Designing a minibinder against eel interferon a3-like

The target is interferon a3-like from Anguilla, possibly a single domain of it, with the sequence: MGGDITDARVHVPFPKTLYTSIHKAQVDDKVKFVHASIDQIIKLFDGNLDAVTWNRLKLEHFLIILDRQSRELQKCVSSASKYEKRLNRYFRKLKKNILKQRKYDAHSWELIRKEVLRHLQRLDLIMAATKTSVN

The starting binder is: NKAEKIDEILSEYVRFRVPFLLFLFRIIESSSSSSSEEEEEEDEELREILREYDEKLDAIFSKIMKIEEEEEEE

Predicted starting complex, target first:
Amino acid sequence: MGGDITDARVHVPFPKTLYTSIHKAQVDDKVKFVHASIDQIIKLFDGNLDAVTWNRLKLEHFLIILDRQSRELQKCVSSASKYEKRLNRYFRKLKKNILKQRKYDAHSWELIRKEVLRHLQRLDLIMAATKTSVN
Amino acid sequence: NKAEKIDEILSEYVRFRVPFLLFLFRIIESSSSSSSEEEEEEDEELREILREYDEKLDAIFSKIMKIEEEEEEE
Repeated sequence: MGGDITDARVHVPFPKTLYTSIHKAQVDDKVKFVHASIDQIIKLFDGNLDAVTWNRLKLEHFLIILDRQSRELQKCVSSASKYEKRLNRYFRKLKKNILKQRKYDAHSWELIRKEVLRHLQRLDLIMAATKTSVN
Repeated sequence: NKAEKIDEILSEYVRFRVPFLLFLFRIIESSSSSSSEEEEEEDEELREILREYDEKLDAIFSKIMKIEEEEEEE
């Protein structure tokens, strides 16, 4: 039972209240929030990726698609999310307290992978709630 | 109205995009000791999935951009 993962979580708590707020929001606000969140994820992956232990070809596919579609969507989104500052502060803490503190080592990127996965799962739930099912 | 239609199209785009990104992100961890033949087959299948998704998202994006360009011109 290694105890080396929990340090980062103590210093950068997952922003549960942010997701609680956005779950109640109108569809256009949810779209803006998802766009802002993915843009922040793109910025995280601007860092030094030399130490990651992931499949590089699949990572490249992910990053190319993520960036291209975010740039295209930016042209369509009329205004910033009202949660943009809270998102920026949280992601800056992730970068500073996890990535920079450990000099972008493999362990820090593994913590980031798990955190980004949690965000993507929550964003999926947010957008699934926007479906108006007749069935 | 135009704004409501754009919001619906954007919502559809994002609803489609997020699970696709989640799929792509989950598979980056799969570091396999499999043969190069299995890896080549997986890459070919992935490229087909990417092409299909990319075409669909591009079509949705084109609808959004066309509506916004018309609005700006008016």

All structures and effects on binding below are a model's predictions, reasonable guesses at best, and none has been measured.

The first round pairs S11V with D54N, and predicted affinity stays about where it was. Binder position 11 trades a hydrogen bond to target T130 for packing against M127 and T130. Position 54 gives up its salt bridge to target R68 and hydrogen-bonds to Q69 instead. The exchanges may simply balance, and the starting design remains the reference, the best design so far.

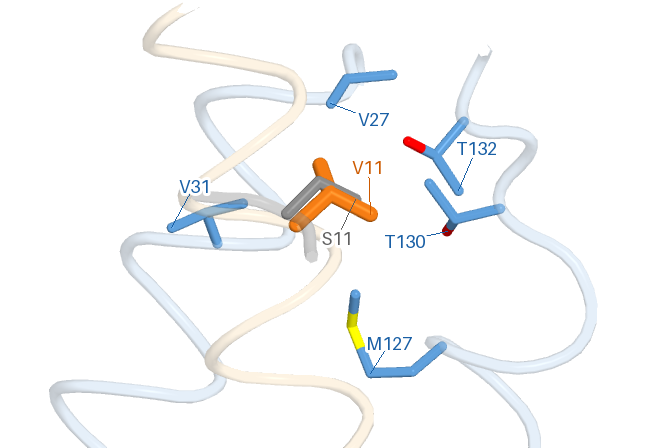
S11V near target M127 and T130, with the old side chain gray, the new one orange and target residues blue. Only one of the repeated predictions is pictured each time, with dashes for its possible hydrogen bonds; the text counts only contacts that most of the models share.

Next come Y13D, R15L and F61Y, and the predicted call is far worse. In the reference, binder Y13 rests on target L73, F61 on C76, and R15 on M127 and K131 while hydrogen-bonding to T130. A carboxylate would be a poor partner for L73, but the model cannot place this variant reliably, so we have no new contacts to judge by.

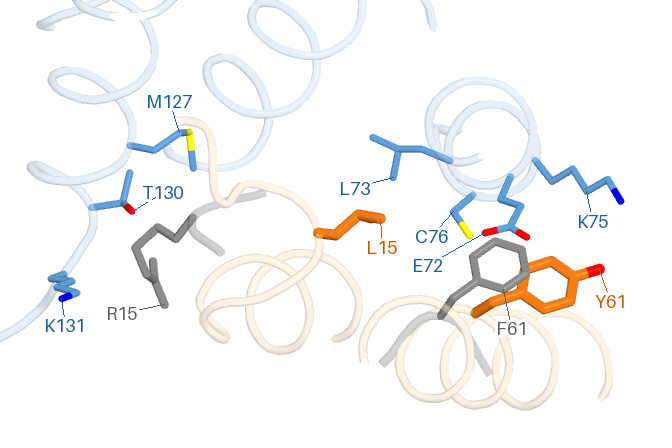
R15L and F61Y, overlaid on the reference pose, near target C76, M127, T130 and K131.

Carrying V18N, P19K and F25I, the binder is predicted to be much weaker than the reference, and again its position is uncertain. Binder F25 had been nestled among target F45, F62, R113, V116, L117 and L120, a largely hydrophobic pocket that a shorter, branched isoleucine may fill poorly. Asparagine also brings a polar group to where binder V18 met target L123 and D124. P19 only grazed D124.

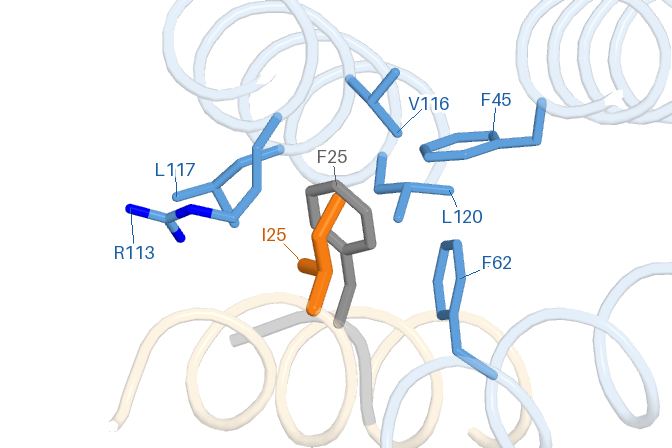
F25I among target F45, F62, R113, V116, L117 and L120.

The following round combines L21A and L50W, which are computed to stabilize binding. Binder position 21 keeps target L66 but lets go of F62, while position 50 keeps H61 and loses I65. Binder R17 picks up target L73. Perhaps the small alanine lets the first helix settle more comfortably, though the contacts hardly explain the gain and neither replacement is tested alone. This design becomes the reference.

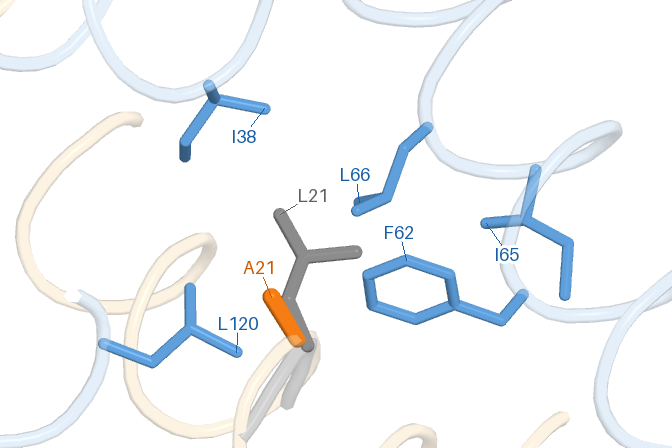
L21A beside target I38, F62, I65, L66 and L120.

E38L with L57E is predicted to reduce affinity sharply. Binder position 38 has no lasting contact either way. At position 57, a leucine that brushed target Q69 becomes a glutamate that salt-bridges to R68 but sits near the negative E72. Meanwhile binder R17 loses its packing on target I38 and its hydrogen bonds to Q69 and the L66 backbone. The new salt bridge apparently cannot pay for the repulsion and rearrangement.

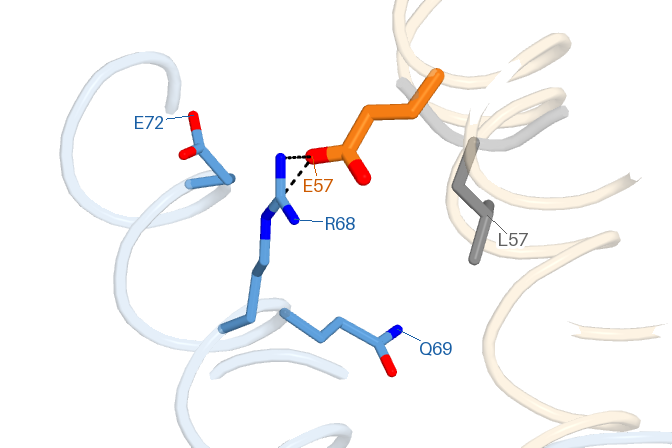
L57E beside target R68, Q69 and E72.

R15F, E29T and E42Q together weaken predicted affinity greatly and leave no trustworthy model of the complex. Phenylalanine cannot make binder R15's hydrogen bond to target T130, and threonine cannot make binder E29's salt bridge to target R113. Binder E42 had no stable partner. This round alone cannot tell us which change matters.

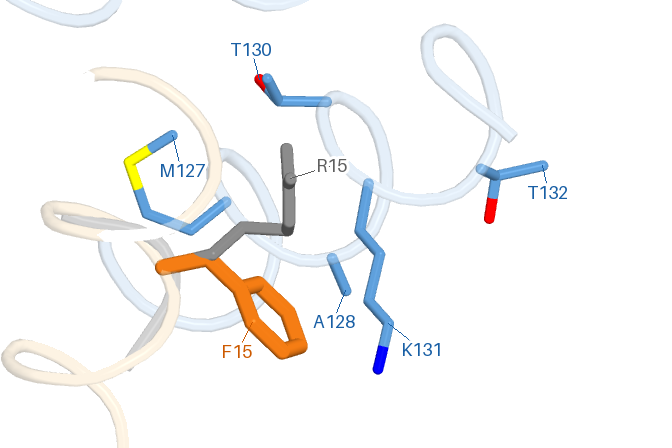
R15F near target M127, T130 and K131.

For E12A with F61L, the prediction is far worse, with no dependable placement on the target. Binder E12 made no persistent contact, whereas F61 lay against target E72 and C76. I suspect the loss of that broad ring, though E12 could be helping the binder's own fold.

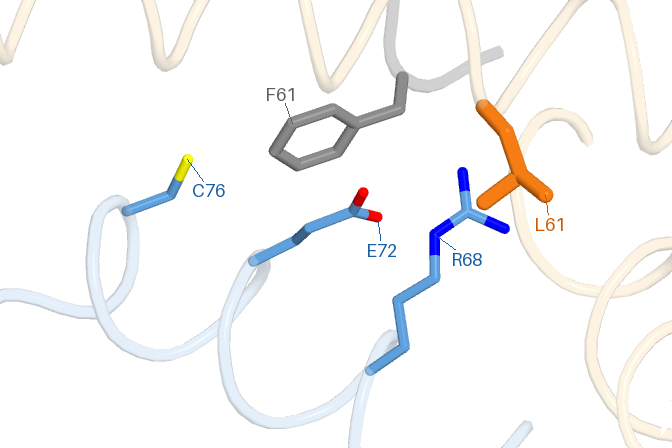
F61L, overlaid on the reference pose, near target R68, E72 and C76.

With P19R, L24M and R26E, the binder is modelled as weaker than the reference. The new arginine forms a salt bridge to target D124, and binder R15 now pairs with D124 too, abandoning its hydrogen bond to T130. Methionine at binder position 24 retains target F62 but not I65, and position 26 loses its faint contact with L117 and Q121. Extra salt bridges, once again, do not guarantee a gain.

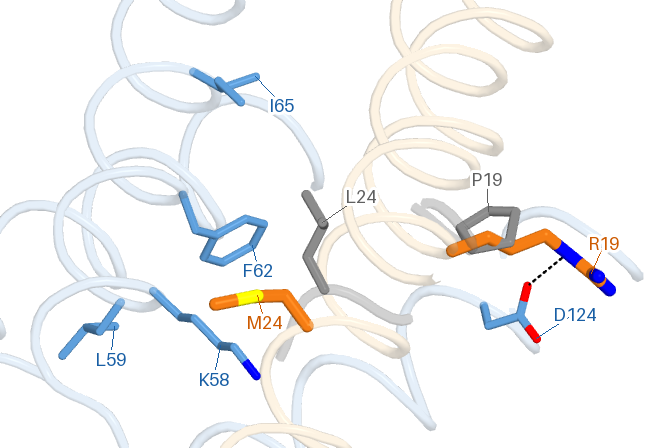
L24M and P19R with target F62, I65 and D124.

The next variant has R15Q, R17E and R26H, and the computed verdict is strongly destabilizing. Binder R17 had packed on target I38, Q69 and L73 and hydrogen-bonded to Q69, S70 and the L66 backbone. Glutamate, shorter and oppositely charged, holds only Q69, which seems the likeliest cause. Binder Q15 still finds target M127 and K131, and H26 just grazes L117.

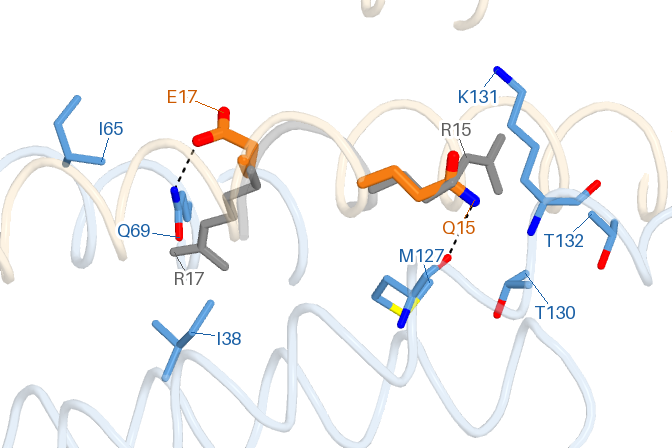
R17E and R15Q with target I38, Q69, M127, T130 and K131.

E8V and F25N are predicted to cut affinity severely, and the binder has no well-defined position. Binder E8 had no regular partner on the target, so suspicion falls on position 25. A small polar amide would leave much of the pocket between target F45, F62 and L120 empty, with little to hydrogen-bond to.

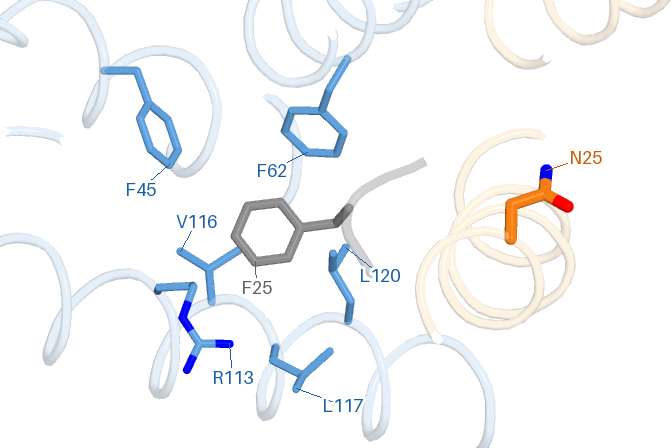
F25N, overlaid on the reference pose, among target F45, F62, V116, L117 and L120.

L24N with L46E also lowers predicted affinity by a wide margin. Binder N24 still touches target F62 but loses I65, and position 46 loses its slight contact with K58. The whole binder shifts, with A21 leaving target L66 and R17 losing L73 and its bond to the L66 backbone. Making both leucines polar may unsettle the interface, the packing of the binder's helices, or both.

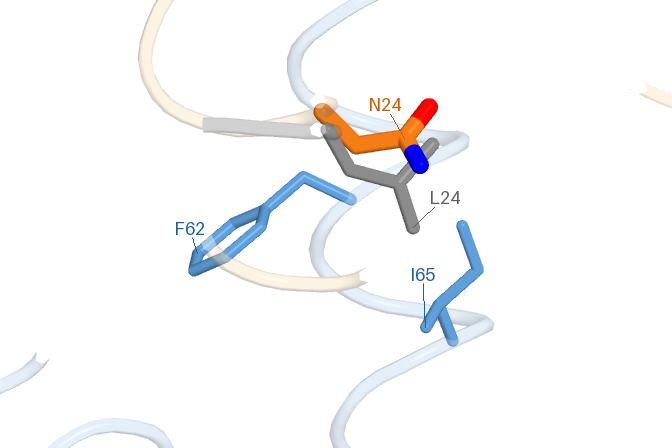
L24N beside target F62 and I65.

For Y13T, R15N and F25Y, the computed call is far worse, without a reliable bound arrangement. Shortening binder residues 13 and 15 could cost their reach to target L73, M127 and T130. Tyrosine preserves the ring at binder position 25 but may push a hydroxyl into hydrophobic surroundings. These effects cannot be separated here.

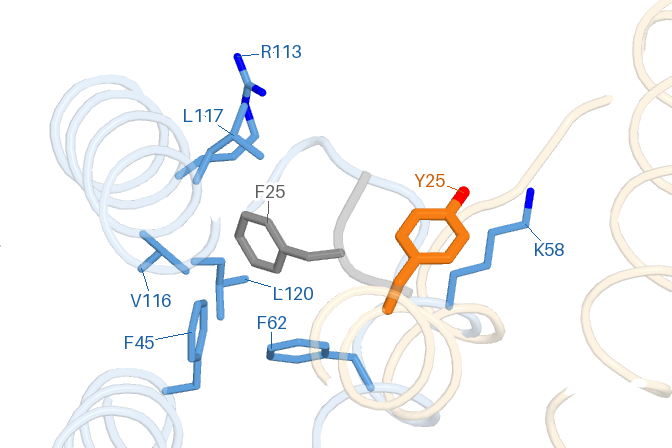
F25Y, overlaid on the reference pose, among target F45, F62, R113, V116, L117 and L120.

Bearing R17H, L22F and F25L, the binder is expected to bind less well than the reference. Binder H17 keeps a hydrogen bond to target Q69 and touches I65, but loses the rest of arginine's network. F22 covers target L117 and L120 where leucine covered L120 and Q121. Binder L25 stays in the pocket without reaching target F45 or L120, suggesting that leucine is only a partial substitute for the ring.

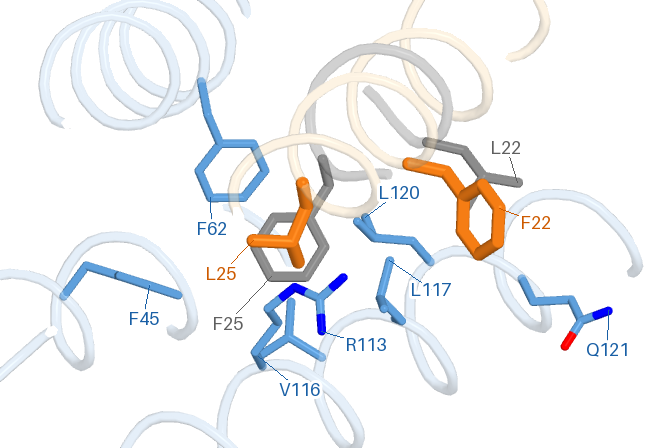
F25L and L22F among target F45, F62, L117, L120 and Q121.

E8K with S30N is modelled as destabilizing for binding. Binder position 8 makes no consistent contact before or after, and position 30 loses only a glancing one with target K58. Nearby, binder I27 loses target K58 and I28 its backbone hydrogen bond to N55. The end of the first helix may be disturbed, but the direct contacts explain little.

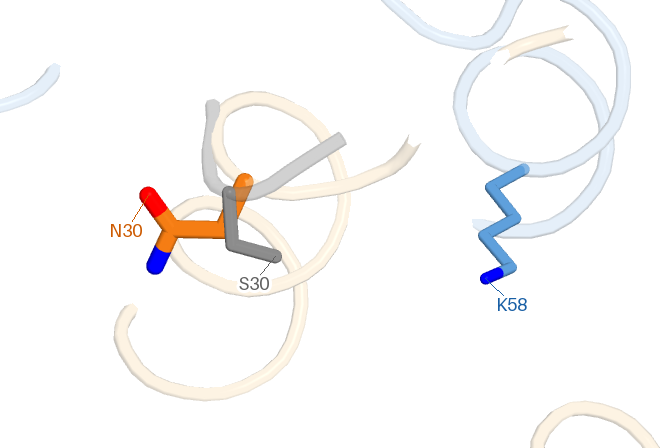
S30N near target K58.

F23R, E29T and W50E are predicted to enhance affinity. Binder position 23 stays clear of the target. T29 gives up the salt bridge to target R113 but packs on both R113 and W54. Binder E50 hydrogen-bonds to target H61 and regains I65, plausibly a better match for histidine than tryptophan's packing alone. Elsewhere, binder A21 reaches target F62 and E42 salt-bridges to K58. The three replacements share the credit and pass into the new reference.

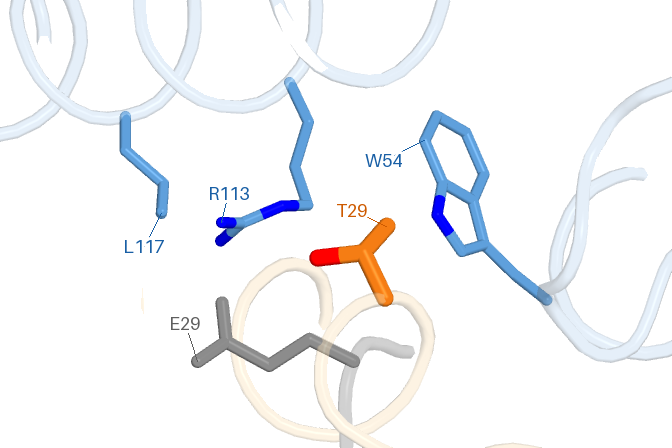
E29T beside target W54, R113 and L117.

R15F, L24M and R26E leave predicted affinity essentially as it is, so the reference stands. Binder F15 keeps the packing on target M127 and K131 without the hydrogen bond to T130. M24 touches target F62 as leucine did, and E26 now rests on L117. All three appeared in earlier losing variants. That casts suspicion on P19R, and on E42Q now that E29T has also been accommodated, although the backgrounds differ.

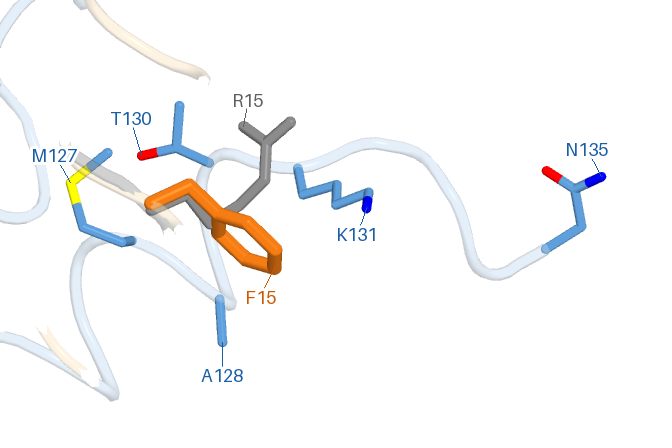
R15F beside target M127, T130, K131 and N135.

The best design overall therefore carries L21A, F23R, E29T and L50E, the last reached by way of tryptophan. It is predicted to bind far better than the start, with a confidently modelled interface. Its sequence is: NKAEKIDEILSEYVRFRVPFALRLFRIITSSSSSSSEEEEEEDEELREIEREYDEKLDAIFSKIMKIEEEEEEE

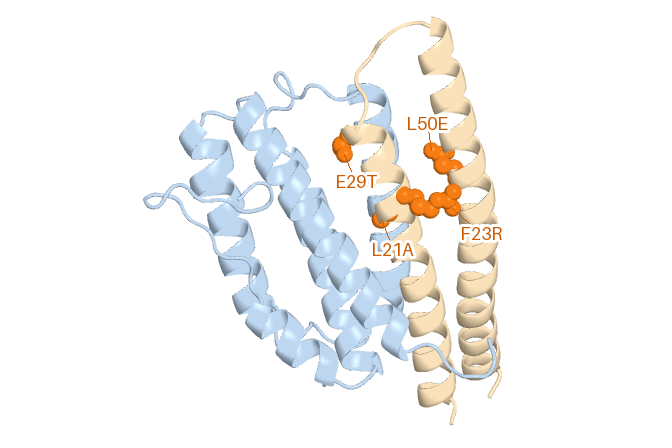
The final complex, with the target pale blue, the binder pale orange and the side chains that differ from the start as orange spheres.

What the predictions favor on this target is a largely hydrophobic face on the binder's first helix, with a few well-placed polar groups. Binder F25 fills the pocket around target F45, F62, V116, L117 and L120, and binder R17 both packs and hydrogen-bonds along the stretch from target L66 to L73. Every variant altering either fares worse, though always with other replacements alongside. Around them, the best design keeps V14, V18, L22 and I28 as nonpolar contacts, Y13 against target L73, and F61 against E72 and C76.

The favored combination also has a small alanine at binder position 21, threonine at 29 against target W54 and R113, and glutamate at 50 toward H61, with acidic residues of the second helix meeting target K58 and R68. Binder position 15 appears to accept either arginine or phenylalanine over target M127, and position 24 either leucine or methionine. The predictions argue against shrinking the rings at binder positions 13, 25 and 61, putting polar side chains at 18, 24 or 46, and adding a salt bridge, as at 19 or 57, when it comes at the expense of existing contacts.